A binder at this site has to cover a helix that mixes aromatic and aliphatic side chains with charged ones, while also accommodating the tyrosines and polar groups of the neighbouring strands and loops. The target is a DUF3828 domain-containing protein from Sulfurimonas, possibly a single domain of it, and the binder is a helical minibinder of 86 residues.

Target sequence: MTKYFIFYIFFSLTIFASEVDNKPFRELVVSYNHGVLLAAKKKKFDHLQEYLTQEIYFKTWIWLESYQDNYLFMDALLLGIKFGEFNQDGITATLDTHEKWKYRYIDIFRKKVSSEPVKTDYDMRYFFIQLEDGTWKINHIKIIKEVNTPIEDK

Starting binder sequence: MPDELEKLLKELVKLFKNPSKNNHEKIKKVFRKKLKIVKKLKNRKIMKKYVKELFKVLRSAYKNHPGKSFPHYLFFFRLFRKTFFQ

Folding the sequences together gives this model.
Amino acid sequence: MTKYFIFYIFFSLTIFASEVDNKPFRELVVSYNHGVLLAAKKKKFDHLQEYLTQEIYFKTWIWLESYQDNYLFMDALLLGIKFGEFNQDGITATLDTHEKWKYRYIDIFRKKVSSEPVKTDYDMRYFFIQLEDGTWKINHIKIIKEVNTPIEDK
Amino acid sequence: MPDELEKLLKELVKLFKNPSKNNHEKIKKVFRKKLKIVKKLKNRKIMKKYVKELFKVLRSAYKNHPGKSFPHYLFFFRLFRKTFFQ
Repeated sequence: MTKYFIFYIFFSLTIFASEVDNKPFRELVVSYNHGVLLAAKKKKFDHLQEYLTQEIYFKTWIWLESYQDNYLFMDALLLGIKFGEFNQDGITATLDTHEKWKYRYIDIFRKKVSSEPVKTDYDMRYFFIQLEDGTWKINHIKIIKEVNTPIEDK
Repeated sequence: MPDELEKLLKELVKLFKNPSKNNHEKIKKVFRKKLKIVKKLKNRKIMKKYVKELFKVLRSAYKNHPGKSFPHYLFFFRLFRKTFFQ
């Protein structure tokens, strides 16, 4: 029992250390996605600068603002996220995810739901860069695969 | 570069006057082509201006054809994200 207990402790510490090694990147992805949902809802984007380099921040701002400028509210829900391959090479890194989302759009002008809800499955690759002060930010986001499935309510 | 962006916008306006399955594929191609140019612009104000103009055309199409154009309209917002961030 003691020999197996020590083995489980070391095994658990090894797994935890591996998870901690890419934990900041997983947290950036989660924080970014929550930040997108908040920005879509609140029309405020400043908080996204914490997670994004300036170029991708500005592109994210334009993207989300385009819905609002067209009187559409993106009613989105992150159903789940699974983390995949992580690679780090000096001041750059990548993290792959599989993400499940539910989307519908509300016509603010007509105050009604303007689309059937869809479930969207993404295969994503997030690209990170380390800044001069040592902080990591998302520098690029690639949608590798996107599958949209209508959700029918009965 | 501004000349090509203006030509692509005018082509989109023309195509949206007759929304159809055949024109849907042409609209998708022109929309993507315009965004590939816009996303590479270095001036953020000019980039935002062209994106706003593009979505103004989409909003006009939605307003004129709410029941017919709506799946295509929202499809273009998804295509925008996919193209603009790649």

Nothing here is measured; all structures and effects on binding are computed. Each variant is built on and compared with the baseline, the best design up to that point. Target residues are labelled as such, and all others belong to the binder.

The combination p.Lys39Met, p.Arg44Lys and p.Lys48Phe gives a large predicted impairment. In the starting design, Lys39 of helix 2 only grazes target Lys59, while on helix 3 Arg44 rests against target Phe58 and Lys48 forms a salt bridge with target Glu65. Phenylalanine cannot keep that charge pair, but the variant has no reliably modelled position on the target, so the cause remains open. The starting design stays the baseline.

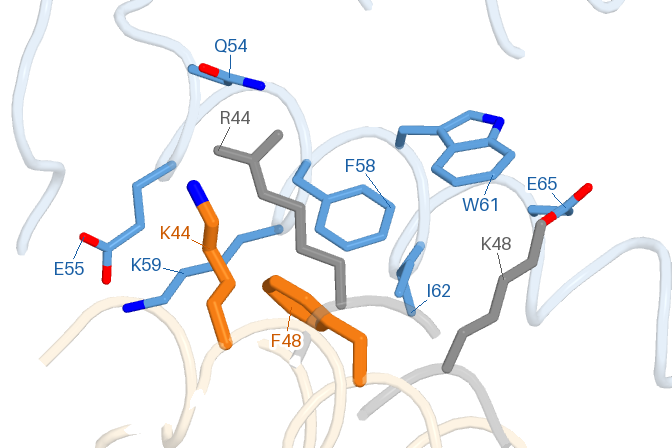
Mutations p.Lys48Phe and p.Arg44Lys near target Phe58, Trp61 and Glu65, with old side chains gray, new ones orange and target residues blue. These views use one predicted model apiece and draw its polar contacts as dashes; the text counts only contacts that most of the models share.

For p.Phe77Ala, predicted binding improves relative to the baseline. Phe77, on helix 4, lies against target Ser66, Tyr67, Asn70 and Leu72, whereas alanine reaches only target Tyr67. Helix 3 adjusts too: Lys48 and Lys52 give up their salt bridges, Lys48 settles against target Phe58 and Trp61, and Arg44 pairs with target Glu55. The ring may have been too bulky to let the helices seat well. Ala77 is carried forward.

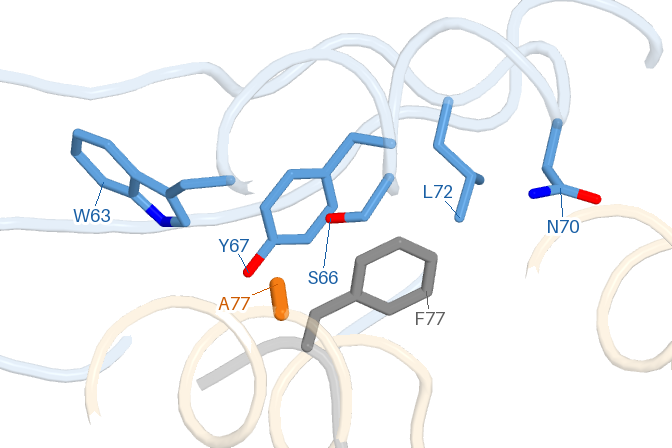
Mutation p.Phe77Ala beside target Ser66, Tyr67, Asn70 and Leu72.

Introduced into the baseline, p.Lys48Tyr and p.His72Tyr produce a large loss in predicted binding. They replace the lysine lying along target Phe58 and Trp61 and a loop histidine that hydrogen-bonds to the backbone of target Ser114. Tyrosine may be too broad for either site, but no dependable complex emerges to show this. Neither mutation is kept.

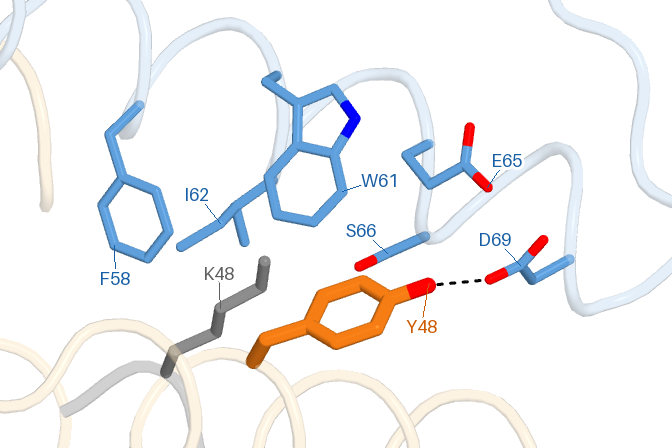
Mutation p.Lys48Tyr near target Phe58, Trp61 and Glu65.

The mutation p.Phe80Ile leaves the modelled hold on the target looser than the baseline's. Phe80 of helix 4 touches target Ile62 and Ser66; isoleucine keeps the former and trades the latter for target Trp63. Elsewhere, Phe70 gains contacts, but the salt bridge from Arg59 to target Asp69 disappears. A flat ring seems to fit here better than a branched side chain, and Phe80 stays.

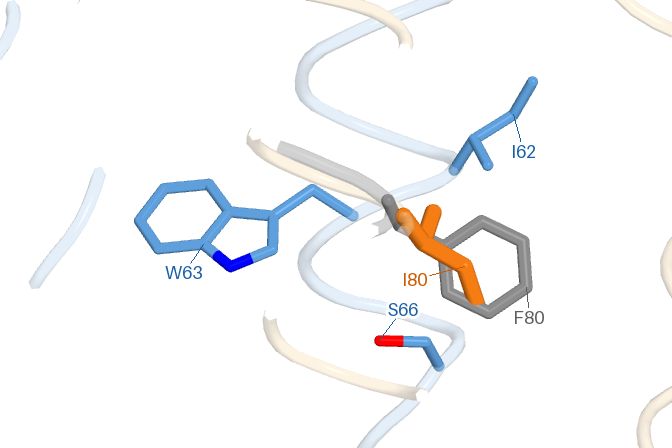
Mutation p.Phe80Ile with target Ile62, Trp63 and Ser66.

Together, p.Lys52Leu, p.Tyr62Lys and p.Phe70Thr give a predicted improvement. Neither Tyr62 nor Phe70 has a stable partner in the baseline. Lys62, on helix 3, now forms a salt bridge with target Asp107 and a hydrogen bond to the backbone of target Asn70, while the loop residue Thr70 hydrogen-bonds to target Ser114. Leu52 merely brushes target Trp61, against which the lysine had packed. The new polar pairings plausibly explain the gain, though none is tested alone. All three mutations enter the baseline.

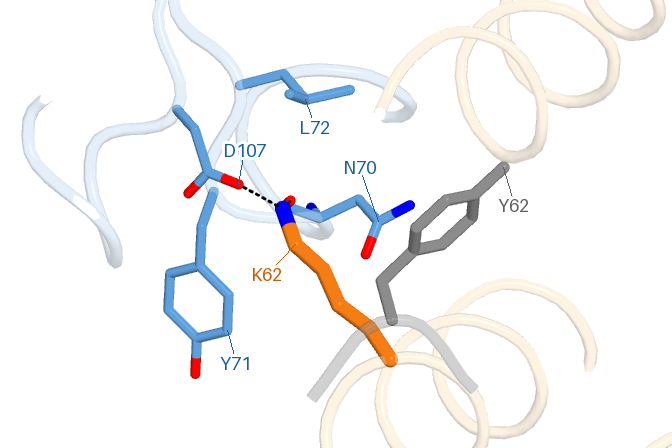
Mutation p.Tyr62Lys with target Asn70, Tyr71 and Asp107.

With p.Met47Arg and p.Lys63Glu, both on helix 3, computed binding deteriorates sharply. Met47 lies on target Phe58, whereas Arg47 pairs with target Glu55. Position 63, previously unengaged, gains packing and a hydrogen bond with target Tyr71, but Phe55 loses target Glu65 and Asp69. An added salt bridge may be poor compensation for lost nonpolar packing. The pair is discarded.

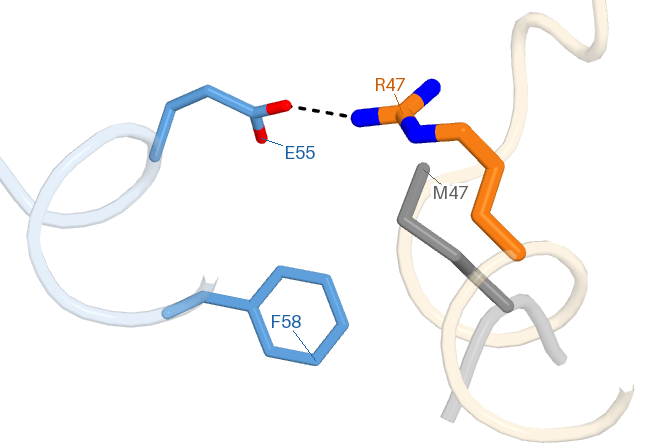
Mutation p.Met47Arg beside target Glu55 and Phe58.

Placed in the baseline, p.His24Ile and p.Phe55Ile cause a large predicted loss in binding. Position 24, on helix 2, makes no lasting target contact either way. Ile55 on helix 3 meets target Glu65, Ser66 and Asp69 just as phenylalanine does, so the direct contacts do not explain the result, although Leu74, Ala77 and Phe85 each lose some packing. The baseline stands.

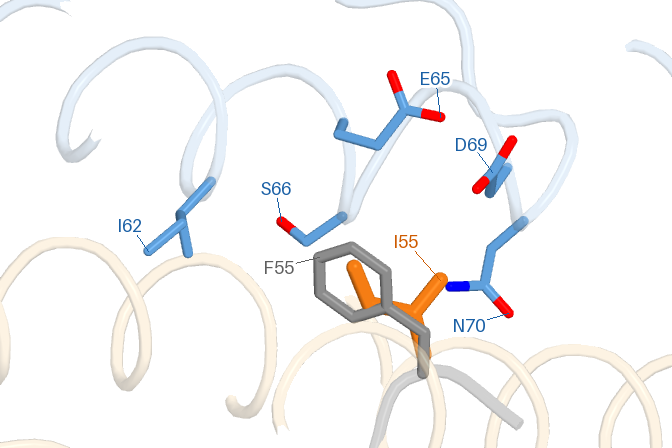
Mutation p.Phe55Ile with target Glu65, Ser66 and Asp69.

The pair p.Lys63Glu and p.Leu74Val makes the predicted hold tighter. Unlike the lysine, Glu63 packs and hydrogen-bonds with target Tyr71. Val74 on helix 4 keeps leucine's contact with target Tyr105 but releases target Tyr67, and Phe55 now reaches target Ile62. Both mutations are carried forward, with their shares of the gain unresolved. Since Glu63 is compatible with improvement, Arg47 becomes the likelier cause of the earlier loss involving it.

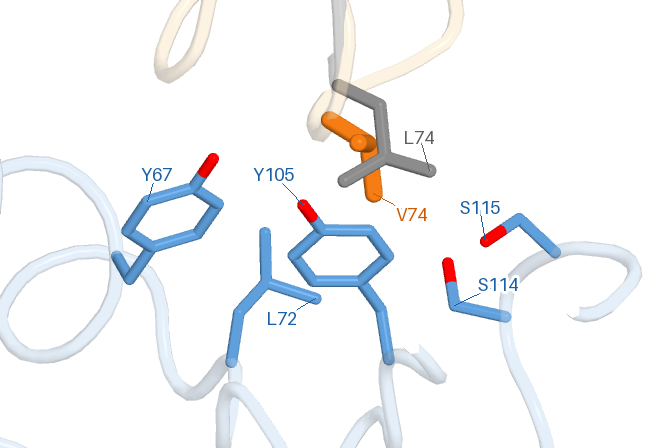
Mutation p.Leu74Val near target Tyr67, Leu72 and Tyr105.

At the C terminus, p.Gln86Tyr gives a predicted impairment. The backbone of Gln86 hydrogen-bonds to target His140; tyrosine instead lies against target Ile143 and bonds to target Glu146. The original backbone interaction is apparently worth more than these replacements, and Gln86 is retained.

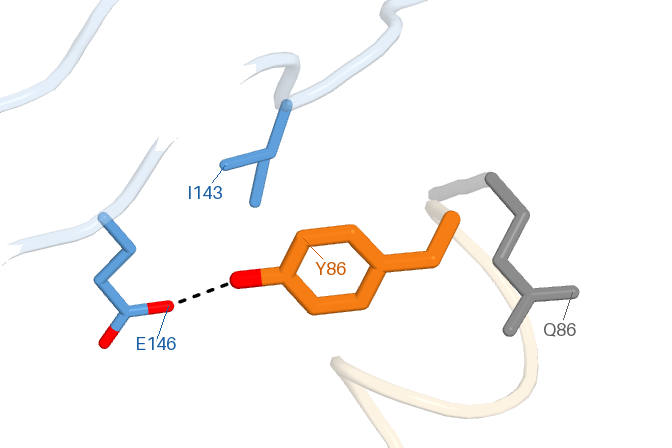
Mutation p.Gln86Tyr beside target Ile143 and Glu146.

For p.Leu58Ala with p.Arg81Leu, expected binding falls far below the baseline. Leu58 only skims target Asn70, but Arg81 of helix 4 rests on target Trp63 and Ile143 and hydrogen-bonds to target Tyr122. Leucine lacks both the reach and the polar tip of arginine, which may be why the variant cannot be placed with confidence. Both mutations are dropped.

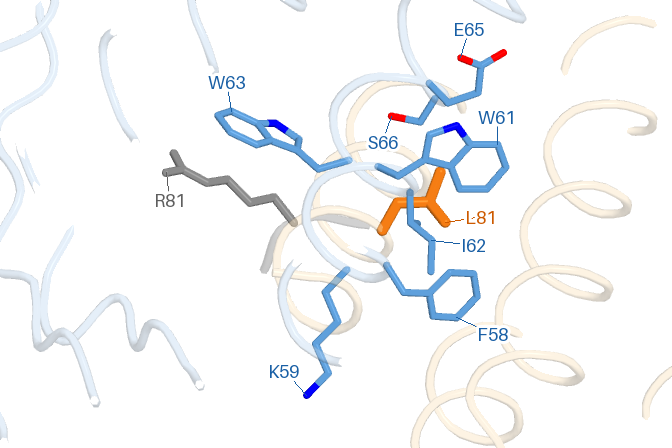
Mutation p.Arg81Leu, with the variant laid onto the earlier design's pose, near target Lys59, Ile62 and Trp63.

Added to the baseline, p.Gly67Ala, p.Ala77Pro and p.Phe80Trp produce a large loss in computed binding. In the baseline, the loop residue Gly67 scarcely meets target Arg110, Ala77 sits against target Ser66 and Tyr67, and Phe80 covers target Ile62 and Ser66. Proline may distort helix 4 and tryptophan may crowd it, but the new binding geometry is too uncertain to tell. None is adopted.

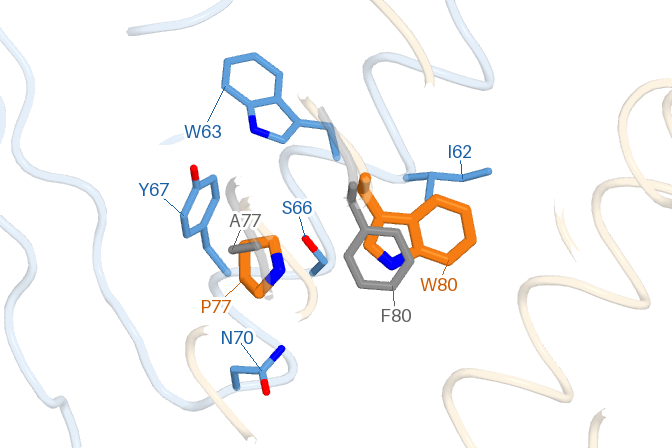
Mutations p.Ala77Pro and p.Phe80Trp with target Ile62, Ser66 and Tyr67.

The mutations p.Arg44Val, p.Glu63Tyr and p.Pro66Glu leave the modelled grip much looser. Val44 preserves the contact with target Phe58. Tyr63, however, abandons target Tyr71 for target Phe109, and Glu66 loses the backbone hydrogen bond that proline makes with target Arg110. Arg59 also leaves target Tyr71, suggesting that this end of helix 3 is less well anchored. The baseline is unchanged.

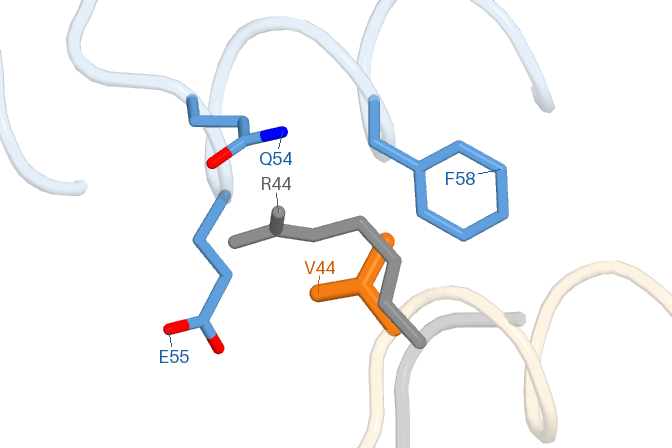
Mutation p.Arg44Val near target Gln54, Glu55 and Phe58.

On helix 4, p.Arg81His and p.Phe84Leu give a severe predicted impairment. Histidine is probably too short to reproduce arginine's contacts with target Trp63, Tyr122 and Ile143, and leucine offers less surface than the ring that lies on target Lys59 and Ile62. Without a trustworthy complex, these explanations cannot be separated. The variant is set aside.

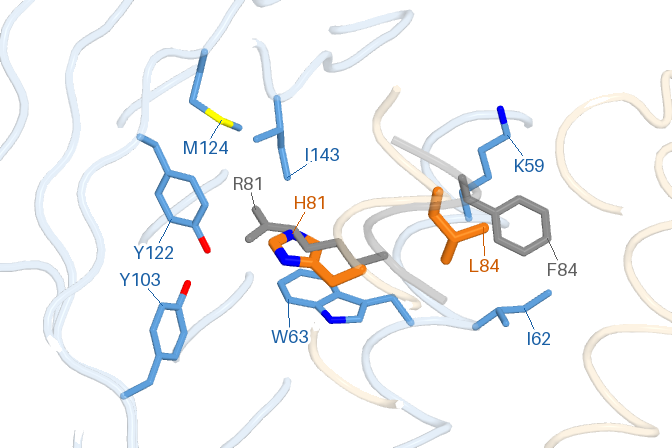
Mutations p.Arg81His and p.Phe84Leu with target Lys59, Ile62, Trp63 and Tyr122.

With p.Phe55Tyr, p.Glu63Leu and p.Arg81Asp, predicted binding deteriorates greatly. Phe55 by now spans target Trp61, Ile62, Glu65, Ser66 and Asp69, where an extra hydroxyl may not fit. Leu63 has no side-chain group to bond with target Tyr71, and Asp81 substitutes a short anion for the long cation at target Trp63. No well-defined arrangement is found, and nothing is carried forward.

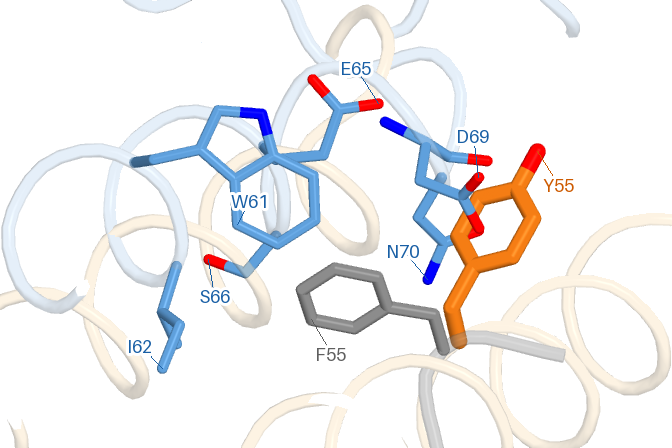
Mutation p.Phe55Tyr, with the variant laid onto the earlier design's pose, near target Ile62, Glu65 and Asp69.

Introduced together, p.His65Glu, p.Arg78Glu and p.Phe85Thr produce a large predicted loss in binding. The loop residue Phe85 nestles among target Ile56, Lys59, Thr60, Ile141 and Ile143, sharing a backbone hydrogen bond with the last; threonine touches only target Trp63. Glu65 loses histidine's backbone bond to target Arg110. Glu78 still bonds to target Tyr105 but brings a negative charge near target Glu146. The binder shifts, plausibly through both lost burial and repulsion, and the variant is rejected.

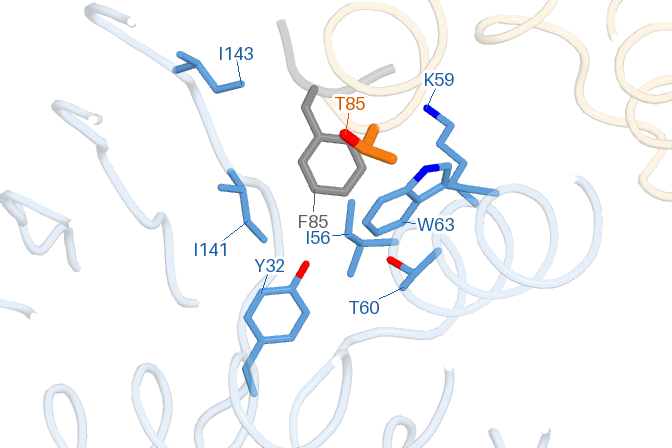
Mutation p.Phe85Thr among target Ile56, Trp63, Ile141 and Ile143.

The pair p.Arg81Glu and p.Phe85Leu leaves the expected hold far weaker. It reverses the charge beside target Trp63 and Tyr122 and removes the ring lodged between target Ile56 and Ile143. Both original residues link the target's helix to its strands, which may explain why no convincing complex forms. The baseline keeps both.

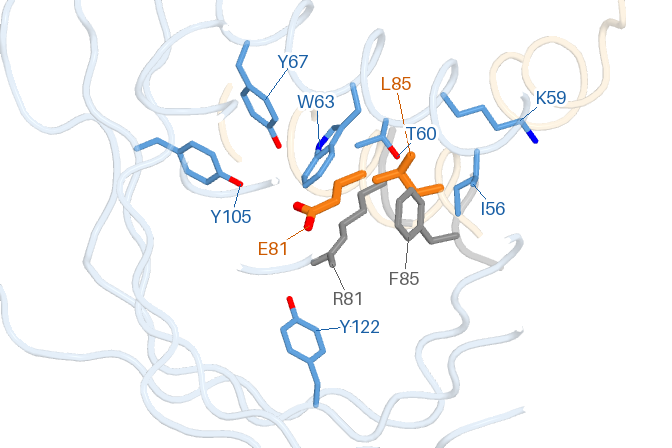
Mutations p.Phe85Leu and p.Arg81Glu with target Ile56, Trp63 and Tyr122.

On helix 3, p.Phe55Trp and p.Arg59Tyr give a large computed impairment. Tryptophan may overfill the space that Phe55 occupies along the target helix, and tyrosine cannot replace the salt bridge from Arg59 to target Asp69. The variant's placement is unresolved, so neither idea can be checked, and it is not retained.

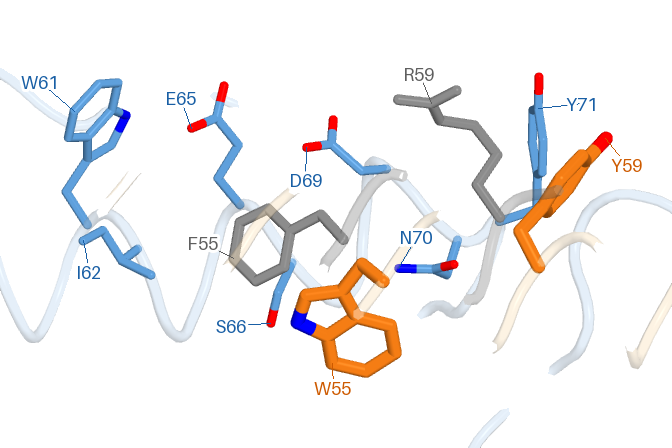
Mutations p.Phe55Trp and p.Arg59Tyr near target Glu65, Asp69 and Tyr71.

For p.Phe55Ile, p.Ala77Val and p.Arg78Asn, modelled binding declines steeply relative to the baseline. Ile55 keeps target Ser66 and Asp69 but loses target Trp61, Ile62 and Glu65. Val77 has the same partners as alanine, and Asn78 adds a hydrogen bond to target Tyr67 while keeping the one to target Tyr105. Reduced coverage at position 55 and renewed bulk at 77 could each contribute. These mutations are discarded.

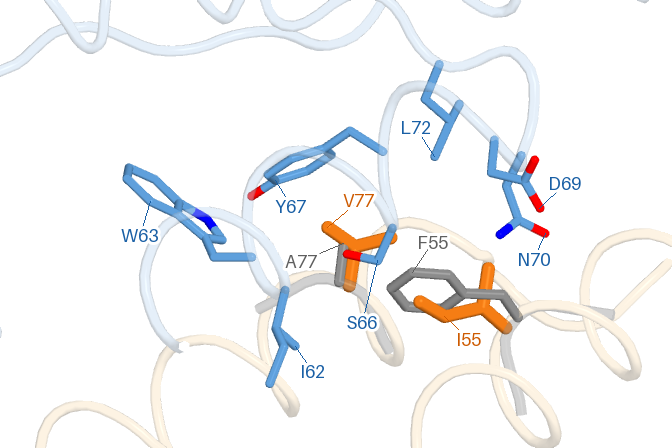
Mutations p.Phe55Ile and p.Ala77Val with target Ile62, Ser66, Tyr67 and Asp69.

The best design overall carries p.Lys52Leu, p.Tyr62Lys, p.Lys63Glu, p.Phe70Thr, p.Leu74Val and p.Phe77Ala, and is predicted to bind far better than the start, with a confidently modelled interface.

Final binder sequence: MPDELEKLLKELVKLFKNPSKNNHEKIKKVFRKKLKIVKKLKNRKIMKKYVLELFKVLRSAKENHPGKSTPHYVFFARLFRKTFFQ

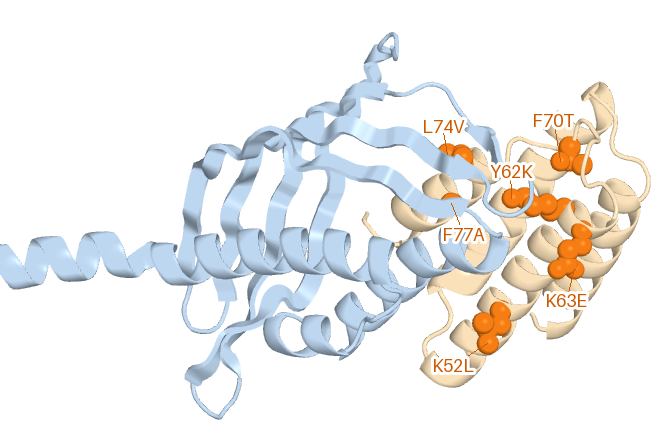
The whole final complex, with the target pale blue, the binder pale orange and side chains that differ from the start as orange spheres.

The predictions favor a binder that covers the target helix with phenylalanines at positions 55, 80, 84 and 85, supported by Met47 and Lys48 at target Phe58, and with a long arginine at 81 reaching target Trp63, Tyr122 and Ile143. Position 77 does best with a small alanine, and valine is accommodated at 74. Around this core, they favor matched polar partners: Arg59 with target Asp69, Lys62 with target Asp107, Glu63 with target Tyr71, and the Gln86 backbone with target His140.

Single mutations argue against phenylalanine at 77, isoleucine at 80 and tyrosine at 86. With less certainty, because the changes occur only in combination, the predictions also disfavor replacing Phe55, Arg81 or Phe85, placing an aromatic ring at 48, putting proline in helix 4 and bringing an acid near target Glu146. At this site, they reward side chains of fitting size and charge more consistently than added contact alone.